Shaping a helical minibinder against phage head completion protein GPL

The binding site on GPL, a phage head completion protein from Enterobacterales, poses a problem of mixed chemistry. Along one helix, leucine, isoleucine and methionine lie among asparagines and threonines, with charged groups nearby. A binder has to cover the oily surface without stranding polar groups away from water.

The target sequence is: MFDGKSIDYQQTTLQNDGFWPDIDAGDFERARTIPPVIDHGVVINALLTAIAELNMSLTATQTRYREAGYNTADAVPGPAAIDAVRRDGAPRRTHLTALYIKALYARAKADLLPEFATIGRRDAHPGQEAPDVRRGLLAESAMALRAIMQRPRCSVSLID

The starting design, a 63-residue minibinder with two helices, is: SIEEIRRQIRNIRRMLRMMRKIRRERGDSDGHADEMAERFIRRMKRLLQRLRQMLRMLEEAAS

Backbone model:
């Protein structure tokens, strides 16, 4: 009954801007294996900061989708079917939302890495391993962000 | 564009309200989390100020 660890992920939903999906902080904690001992407010701050940064970077992208008639990221068709179920199920879900979540989660976790160092379990060589992990997370976020910006129109305006 | 900036302003205001609500609901959060929240709020307020200035300039240019 109490022998297994009960993971106490927070039950907090962060409202986004109406186009990008609302973010469940508990889903983030589970997906990215955030140590449960990290203060829930610290996790929330990392997520909100990443949302603000990503959404500012994606201002032009969002505008183009809205001008094309899409009011949410979930409404934007993908270059390939992400959701193979076309009947009986959810409408076709775009790849766009998945890319946003990937970019967001990676960026937020990168911001939380210093908090991991204060836990005391992972710091045999915290300086060496933490920079490599951080670079990997930031690269993951940048790759997903770039993929978002290159979708359905040609990769960029012809000027850039 | 003007519509773009107005949308950004609305969204930043929403994020500020959400951060403040979360801080109230947690009440006695630890000082580190409070400090990070204050830093976020200051950053968003500065951004909001710059966006309001940018909006004013664009509206004047369009008149």
């Amino acid at each position: 009954m109490f022998d297994g660890k009960s993971i106490d992920y927070q039950q907090t939903t962060l409202q986004n801007d109406g186009f990008w999906p609302d973010i469940d902080a508990g889903d983030f904690e589970r997906a990215r294996t955030i140590p449960p001992v990290i203060d829930h407010g610290v996790v929330i701050n990392a997520l909100l900061t990443a949302i603000a940064e990503l959404n500012m970077s994606l201002t032009a992208t969002q505008t183009r989708y809205r001008e094309a008639g899409y009011n949410t990221a979930d409404a934007v068709p993908g270059p390939a079917a992400i959701d193979a179920v076309r009947r009986d199920g959810a409408p076709r879900r775009t790849h766009l939302t998945a890319l946003y979540i990937k970019a967001l989660y990676a960026r937020a976790k990168a911001d939380l890495l210093p908090e991991f160092a204060t836990i005391g379990r992972r710091d045999a060589h915290p300086g060496q391993e933490a920079p490599d992990v951080r670079r990997g997370l930031l690269a993951e976020s940048a790759m997903a962000l770039r993929a978002i910006m290159q979708r359905p129109r040609c990769s960029v305006s012809l000027i850039d | 564009s003007i519509e773009e900036i107005r949308r950004q302003i609305r969204n930043i205001r929403r994020m500020l309200r959400m951060m403040r609500k979360i801080r109230r609901e947690r009440g006695d959060s630890d000082g580190h989390a409070d400090e990070m929240a204050e830093r976020f709020i200051r950053r968003m307020k500065r951004l909001l100020q710059r966006l309001r200035q940018m909006l004013r300039m664009l509206e004047e240019a369009a008149s």

All structures and effects on binding described here are computed, and none has been measured. Each round modifies the running best, initially the starting design. Replacements are always in the binder, and the partners they touch are in the target.

Round 1 combines H32I and F40V. The binder's His32 hydrogen bonds to target Glu115, and Phe40 rests on Leu48 and Thr49. Predicted affinity falls, so both replacements are dropped. The binder shifts position, leaving Ile32 grazing Thr118 and Val40 against Asn45. Either the lost hydrogen bond or the missing aromatic ring could be responsible.

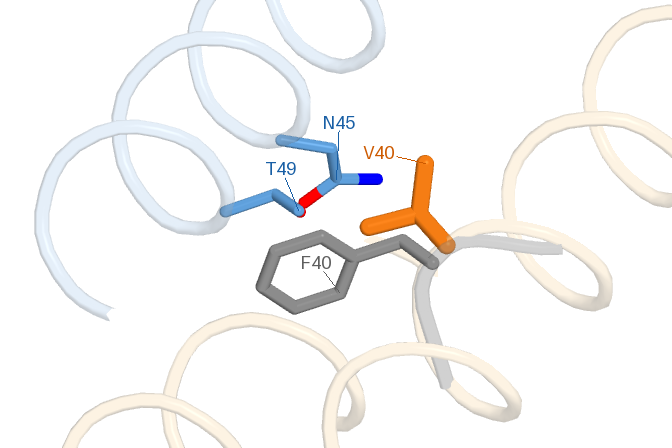
F40V near target Asn45 and Thr49, with the old binder laid onto the new pose; in close-ups the old side chain is gray, the new one orange and target residues blue. Throughout, dashed lines are the polar contacts of just the one model drawn; a bond that most other predictions lack is treated as absent in the text.

Round 2 tries R7Q, N11M and A37E. Arg7 hydrogen bonds to target Thr63 and lies against the similarly charged Arg66, Asn11 touches Asp17, and Ala37 just reaches Asn45. The variant scores far below the running best. Met11 finds Ala52, Asn55 and Met56, but Gln7 only brushes Thr59 and Thr63, Glu37 stays marginal, and binder Glu4 loses Thr63. Loosening the hold on Thr63 may outweigh any relief of charge repulsion.

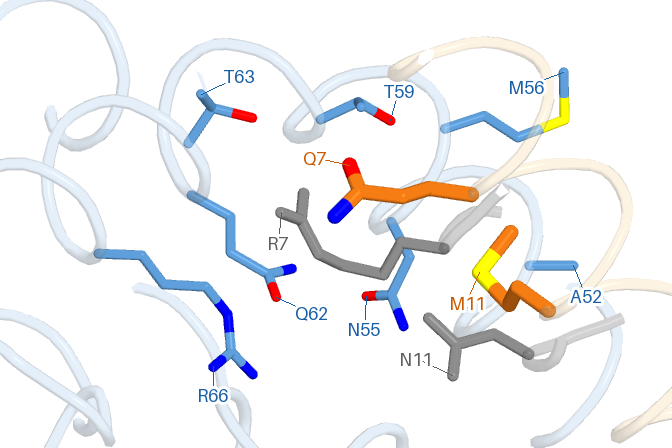
R7Q and N11M, with target Ala52, Asn55, Met56, Thr59, Thr63 and Arg66.

Round 3 pairs Q8L with M36R. Gln8 touches target Met56 and hydrogen bonds to Thr59, while Met36 lies on Val42 and Asn45, with a backbone hydrogen bond to the latter. Predicted affinity rises, and this variant becomes the running best. Leu8 retains only Met56. Arg36 keeps the methionine's contacts and adds a hydrogen bond to Asn45 and salt bridges to Asp111 and Glu115. Arginine plausibly suits this spot because its hydrocarbon stem covers the valine while its charged tip reaches the acids, although Leu8 may share the credit.

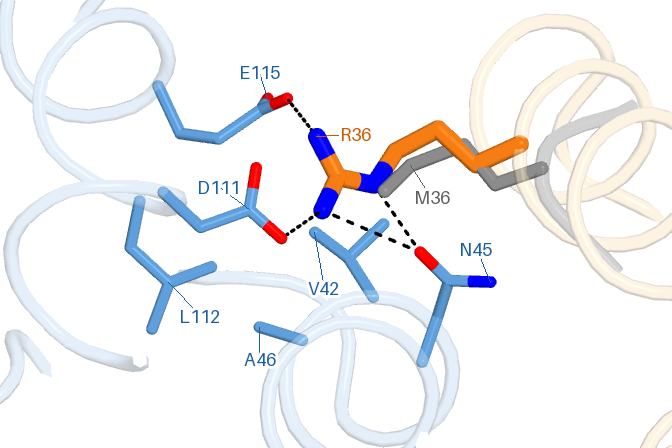
M36R among target Val42, Asn45, Asp111 and Glu115.

Round 4 introduces E4D, L8Q and L47Y. Glu4 touches target Thr59 and hydrogen bonds to Thr63, and both leucines contact Met56. The modelled interaction gets much weaker. No reliable bound arrangement emerges, so there are no new contacts to interpret. A shorter acid and more polar surroundings for Met56 are both possible causes.

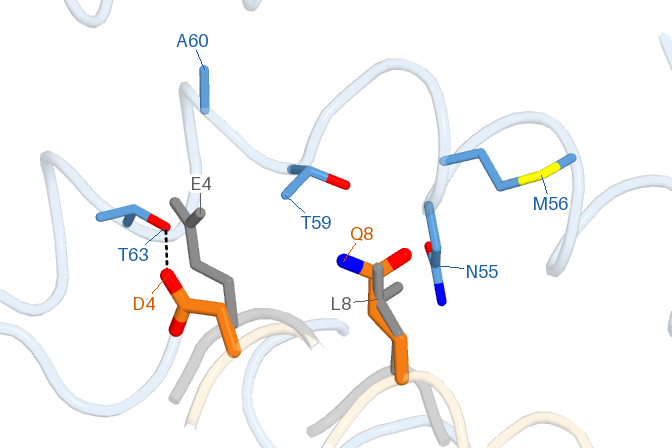
E4D and L8Q beside target Met56, Thr59 and Thr63.

Round 5 makes R26Y, A33Y and R36N. Arg26, in the binder's loop, forms a salt bridge with target Asp39, Ala33 skims Asp39 and Val42, and Arg36 pairs with Asp111 and Glu115. This combination underperforms badly in silico, and its placement on the target is uncertain. Removing positive charges that face acids is a likely cost, and a bulky Tyr33 might add crowding.

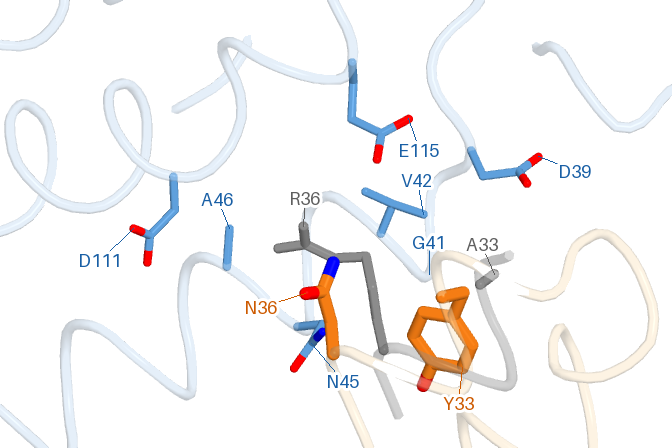
R36N and A33Y, with target Asp39, Val42, Asn45, Asp111 and Glu115.

Round 6 tests E4N alone, at the glutamate that meets target Thr59 and Thr63. The replacement is predicted to weaken binding. Asn4 still touches Thr59 and hydrogen bonds to Thr63, but binder Arg7 loses its own bond to Thr63 and Met18 leaves Gln15. Glutamate's length or charge may help position this helix.

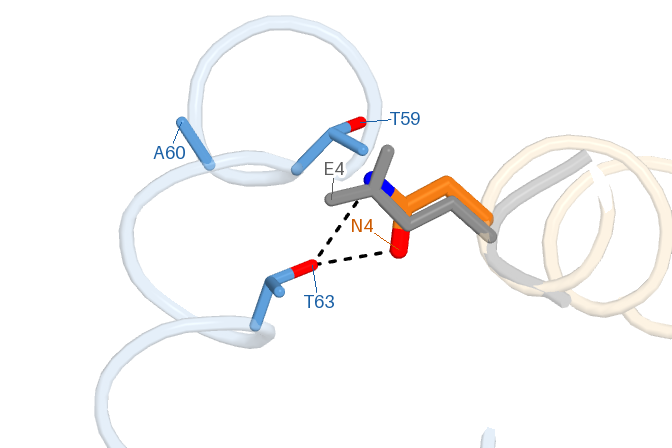
E4N next to target Thr59, Ala60 and Thr63.

Round 7 brings together E4H, R14T and H32R. The original residues hydrogen bond to target Thr63, Gln15 and Glu115, respectively. Predicted affinity falls steeply. The complex cannot be modelled with confidence, perhaps because polar attachments across the site are disturbed at once.

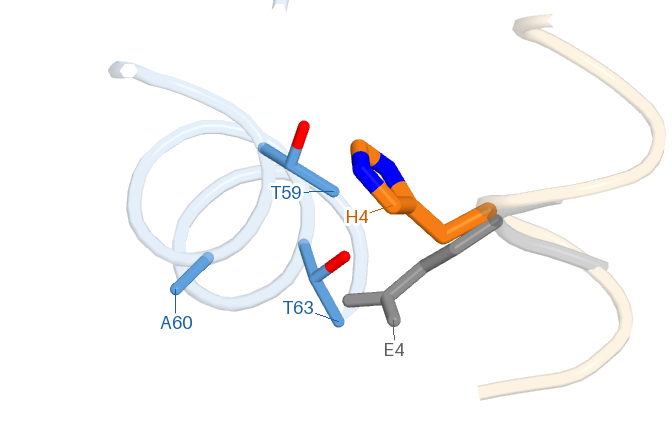
E4H near target Thr59, Ala60 and Thr63, with the variant laid onto the earlier design's pose.

Round 8 makes the single replacement M15W, where methionine sits on target Leu48, Ile51 and Ala52. The variant scores below the running best. Trp15 keeps those partners and adds Asn55, so the contacts do not explain the decline. A rigid ring may simply fit this patch less comfortably than a flexible chain.

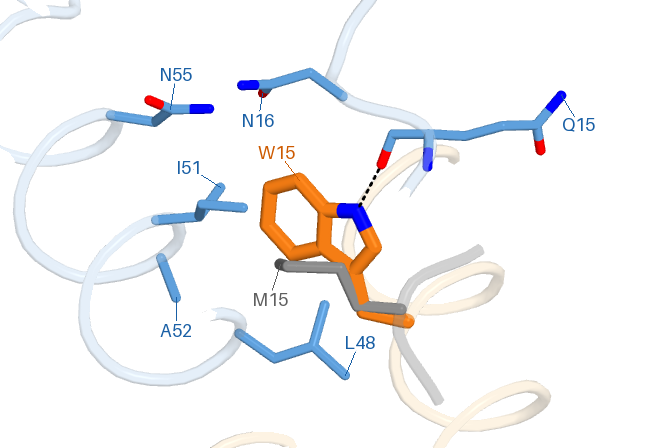
M15W with target Leu48, Ile51, Ala52 and Asn55.

Round 9 combines E4Q and R36K. Glu4 meets target Thr59 and Thr63, while Arg36 spans Val42, Asn45, Asp111 and Glu115. The pair is predicted to weaken binding greatly, and no dependable pose results. Lysine keeps arginine's charge but lacks its broad hydrogen-bonding head, whereas glutamine keeps glutamate's shape without its charge. Either difference could matter.

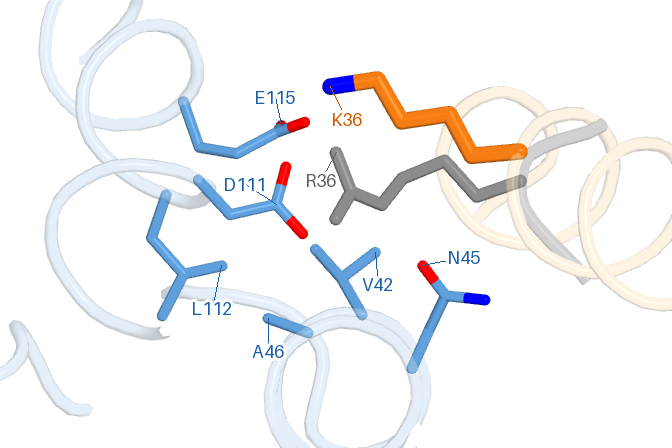
R36K near target Val42, Asn45, Asp111 and Glu115, with the variant laid onto the earlier design's pose.

Round 10 tries N11R, replacing an asparagine that lies against target Asp17. The modelled interaction becomes far weaker, with no trustworthy placement of the binder. A nearby acid does not guarantee a useful salt bridge, and this position may lack room for a long, charged side chain.

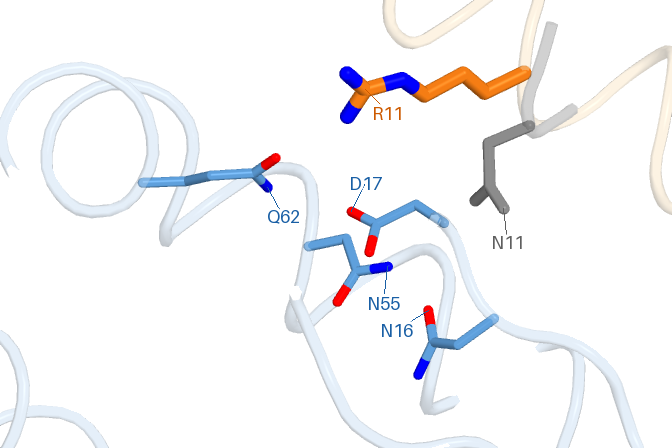
N11R with target Asn16, Asp17, Asn55 and Gln62.

Round 11 tests A37I, at an alanine in glancing contact with target Asn45. It outperforms the running best in silico and is carried forward with Q8L and M36R. Ile37 makes the same slight contact, so the interface offers no clear explanation. Better packing within the binder is one possibility.

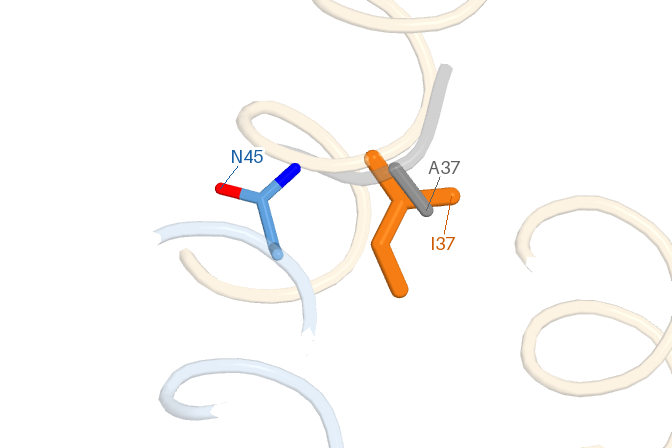
A37I beside target Asn45.

Round 12 applies E4N to this new running best, in which Glu4 still contacts target Thr59 and Thr63. Predicted affinity falls. Asn4 preserves the hydrogen bond to Thr63 but no longer nestles against either threonine, suggesting that glutamate contributes more than that bond.

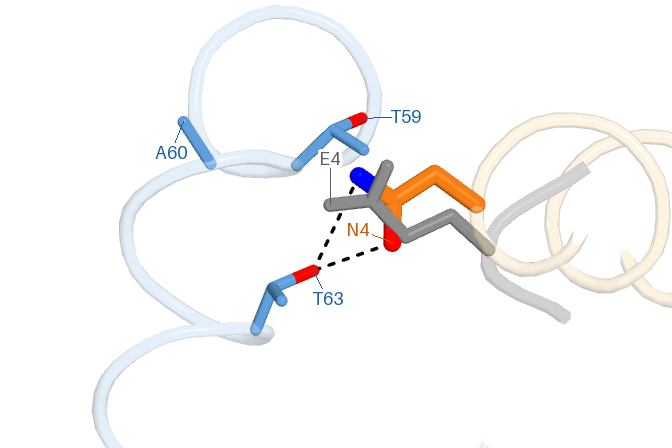
E4N with target Thr59, Ala60 and Thr63.

Round 13 makes F40L, R43V and L47V along the binder's second helix. Phe40 covers target Leu48 and Thr49, Arg43 forms a salt bridge with Glu53, and Leu47 touches Met56. The result scores far below the running best and has no well-defined pose. Shrinking all of these side chains probably removes too much contact surface, along with a charge pair.

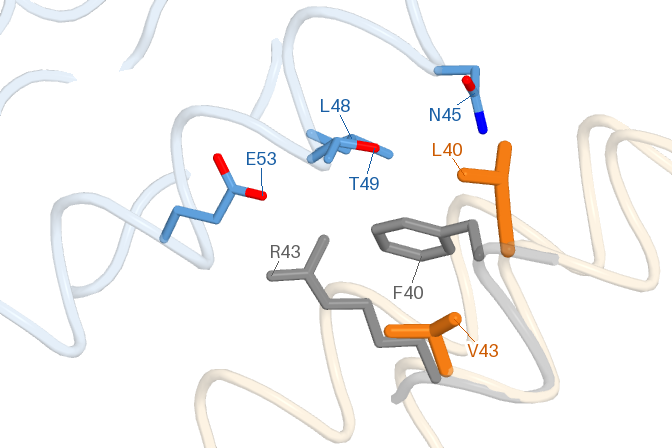
F40L and R43V near target Leu48, Thr49 and Glu53, with the variant laid onto the earlier design's pose.

Round 14 introduces M15I, M19Q and R26H. Here Met15 contacts target Leu48 and Ala52, Met19 touches Asn45, and Arg26 pairs with Asp39. The variant underperforms in silico. Ile15 keeps the same partners, Gln19 lies against Leu48, and His26 touches His40 and Gly41 without the salt bridge. That loss, or a polar amide against leucine, could account for the decline.

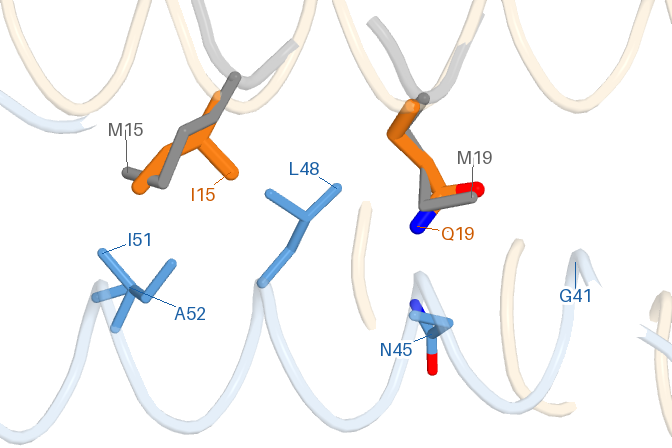
M15I and M19Q with target Asn45, Leu48, Ile51 and Ala52.

Round 15 combines N11L, A33I and L47V. Asn11 touches target Asp17, Ala33 only grazes Val42, and Leu47 rests on Met56. The modelled interaction gets stronger, and all three enter the running best. Leu11 lies against Asn16 and Asn55, Ile33 reaches Asp39 and Val42, and Val47 nearly lets go of Met56. Binder Arg7 also gains a hydrogen bond to Gln62, and Leu8 adds Asn55 and Thr59. Better filling of space at positions 11 and 33 is a reasonable inference, though no replacement is isolated. Met11 also reaches Asn55 in the unsuccessful round 2, so shape or the accompanying replacements may matter as much as oiliness.

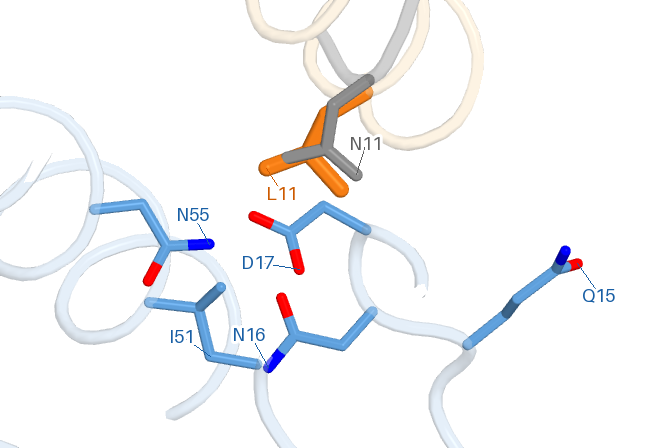
N11L among target Asn16, Asp17 and Asn55.

Round 16 pairs E4N with R36N. Glu4 hydrogen bonds to target Thr63, and Arg36 engages Val42, Asn45, Asp111 and Glu115. Predicted affinity falls sharply. The asparagines still hydrogen bond to Thr63 and Asn45, but the salt bridges from position 36 vanish, and binder Arg7, Leu8 and Leu11 lose contacts. E4N alone costs less in earlier backgrounds, which suggests that removing Arg36 adds substantially to the damage.

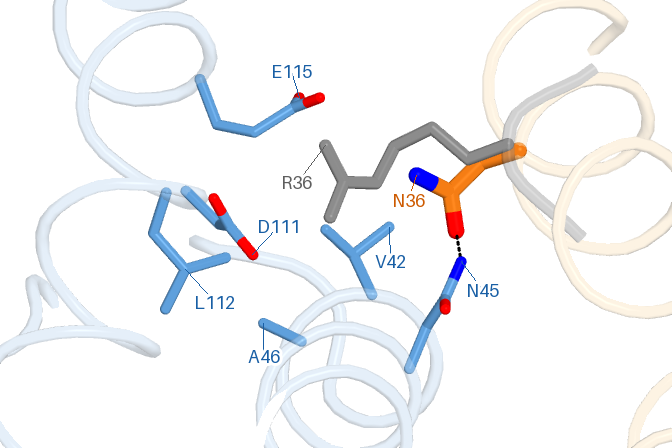
R36N with target Val42, Asn45, Asp111 and Glu115.

The overall best is the design from round 15, carrying Q8L, N11L, A33I, M36R, A37I and L47V. It scores far above the starting design, and its interface is predicted with confidence.

Its sequence is: SIEEIRRLIRLIRRMLRMMRKIRRERGDSDGHIDERIERFIRRMKRVLQRLRQMLRMLEEAAS

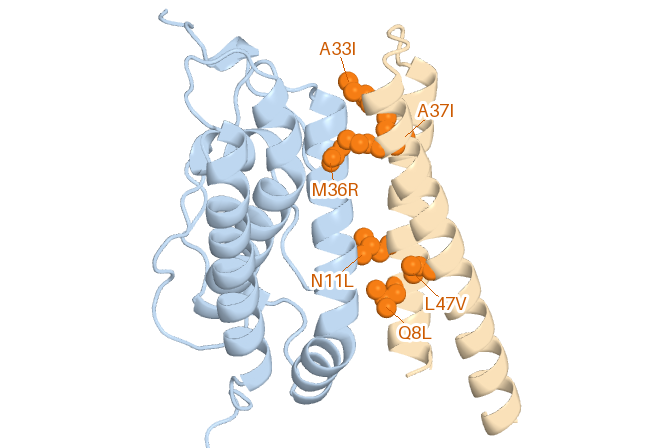
The whole final complex, with the target pale blue, the binder pale orange and side chains that differ from the start as orange spheres.

Against this target, the predictions favor a nonpolar center with polar attachments at both ends. In the center, binder Met15, Met18, Met19, Phe40 and Met44 cover the surface around target Leu48 and Ala52, and leucines at positions 8 and 11 extend that cover toward Asn55 and Met56. Isoleucine is favored at 37, and at 33 as part of a combination. At one end, binder Glu4 and Arg7 hydrogen bond to target Thr63 and Gln62. At the other, the target's acids appear to want long, basic partners, with Arg36 for Asp111 and Glu115 and Arg26 for Asp39, supported by a hydrogen bond from His32 to Glu115. Binder Arg43 similarly meets target Glu53 on the flank.

The predictions disfavor asparagine at binder position 4, arginine at 11 and tryptophan at 15, each tested alone. Evidence from combined replacements also argues against shrinking Phe40, replacing His32 or giving up the arginines that face acids, even for lysine at position 36.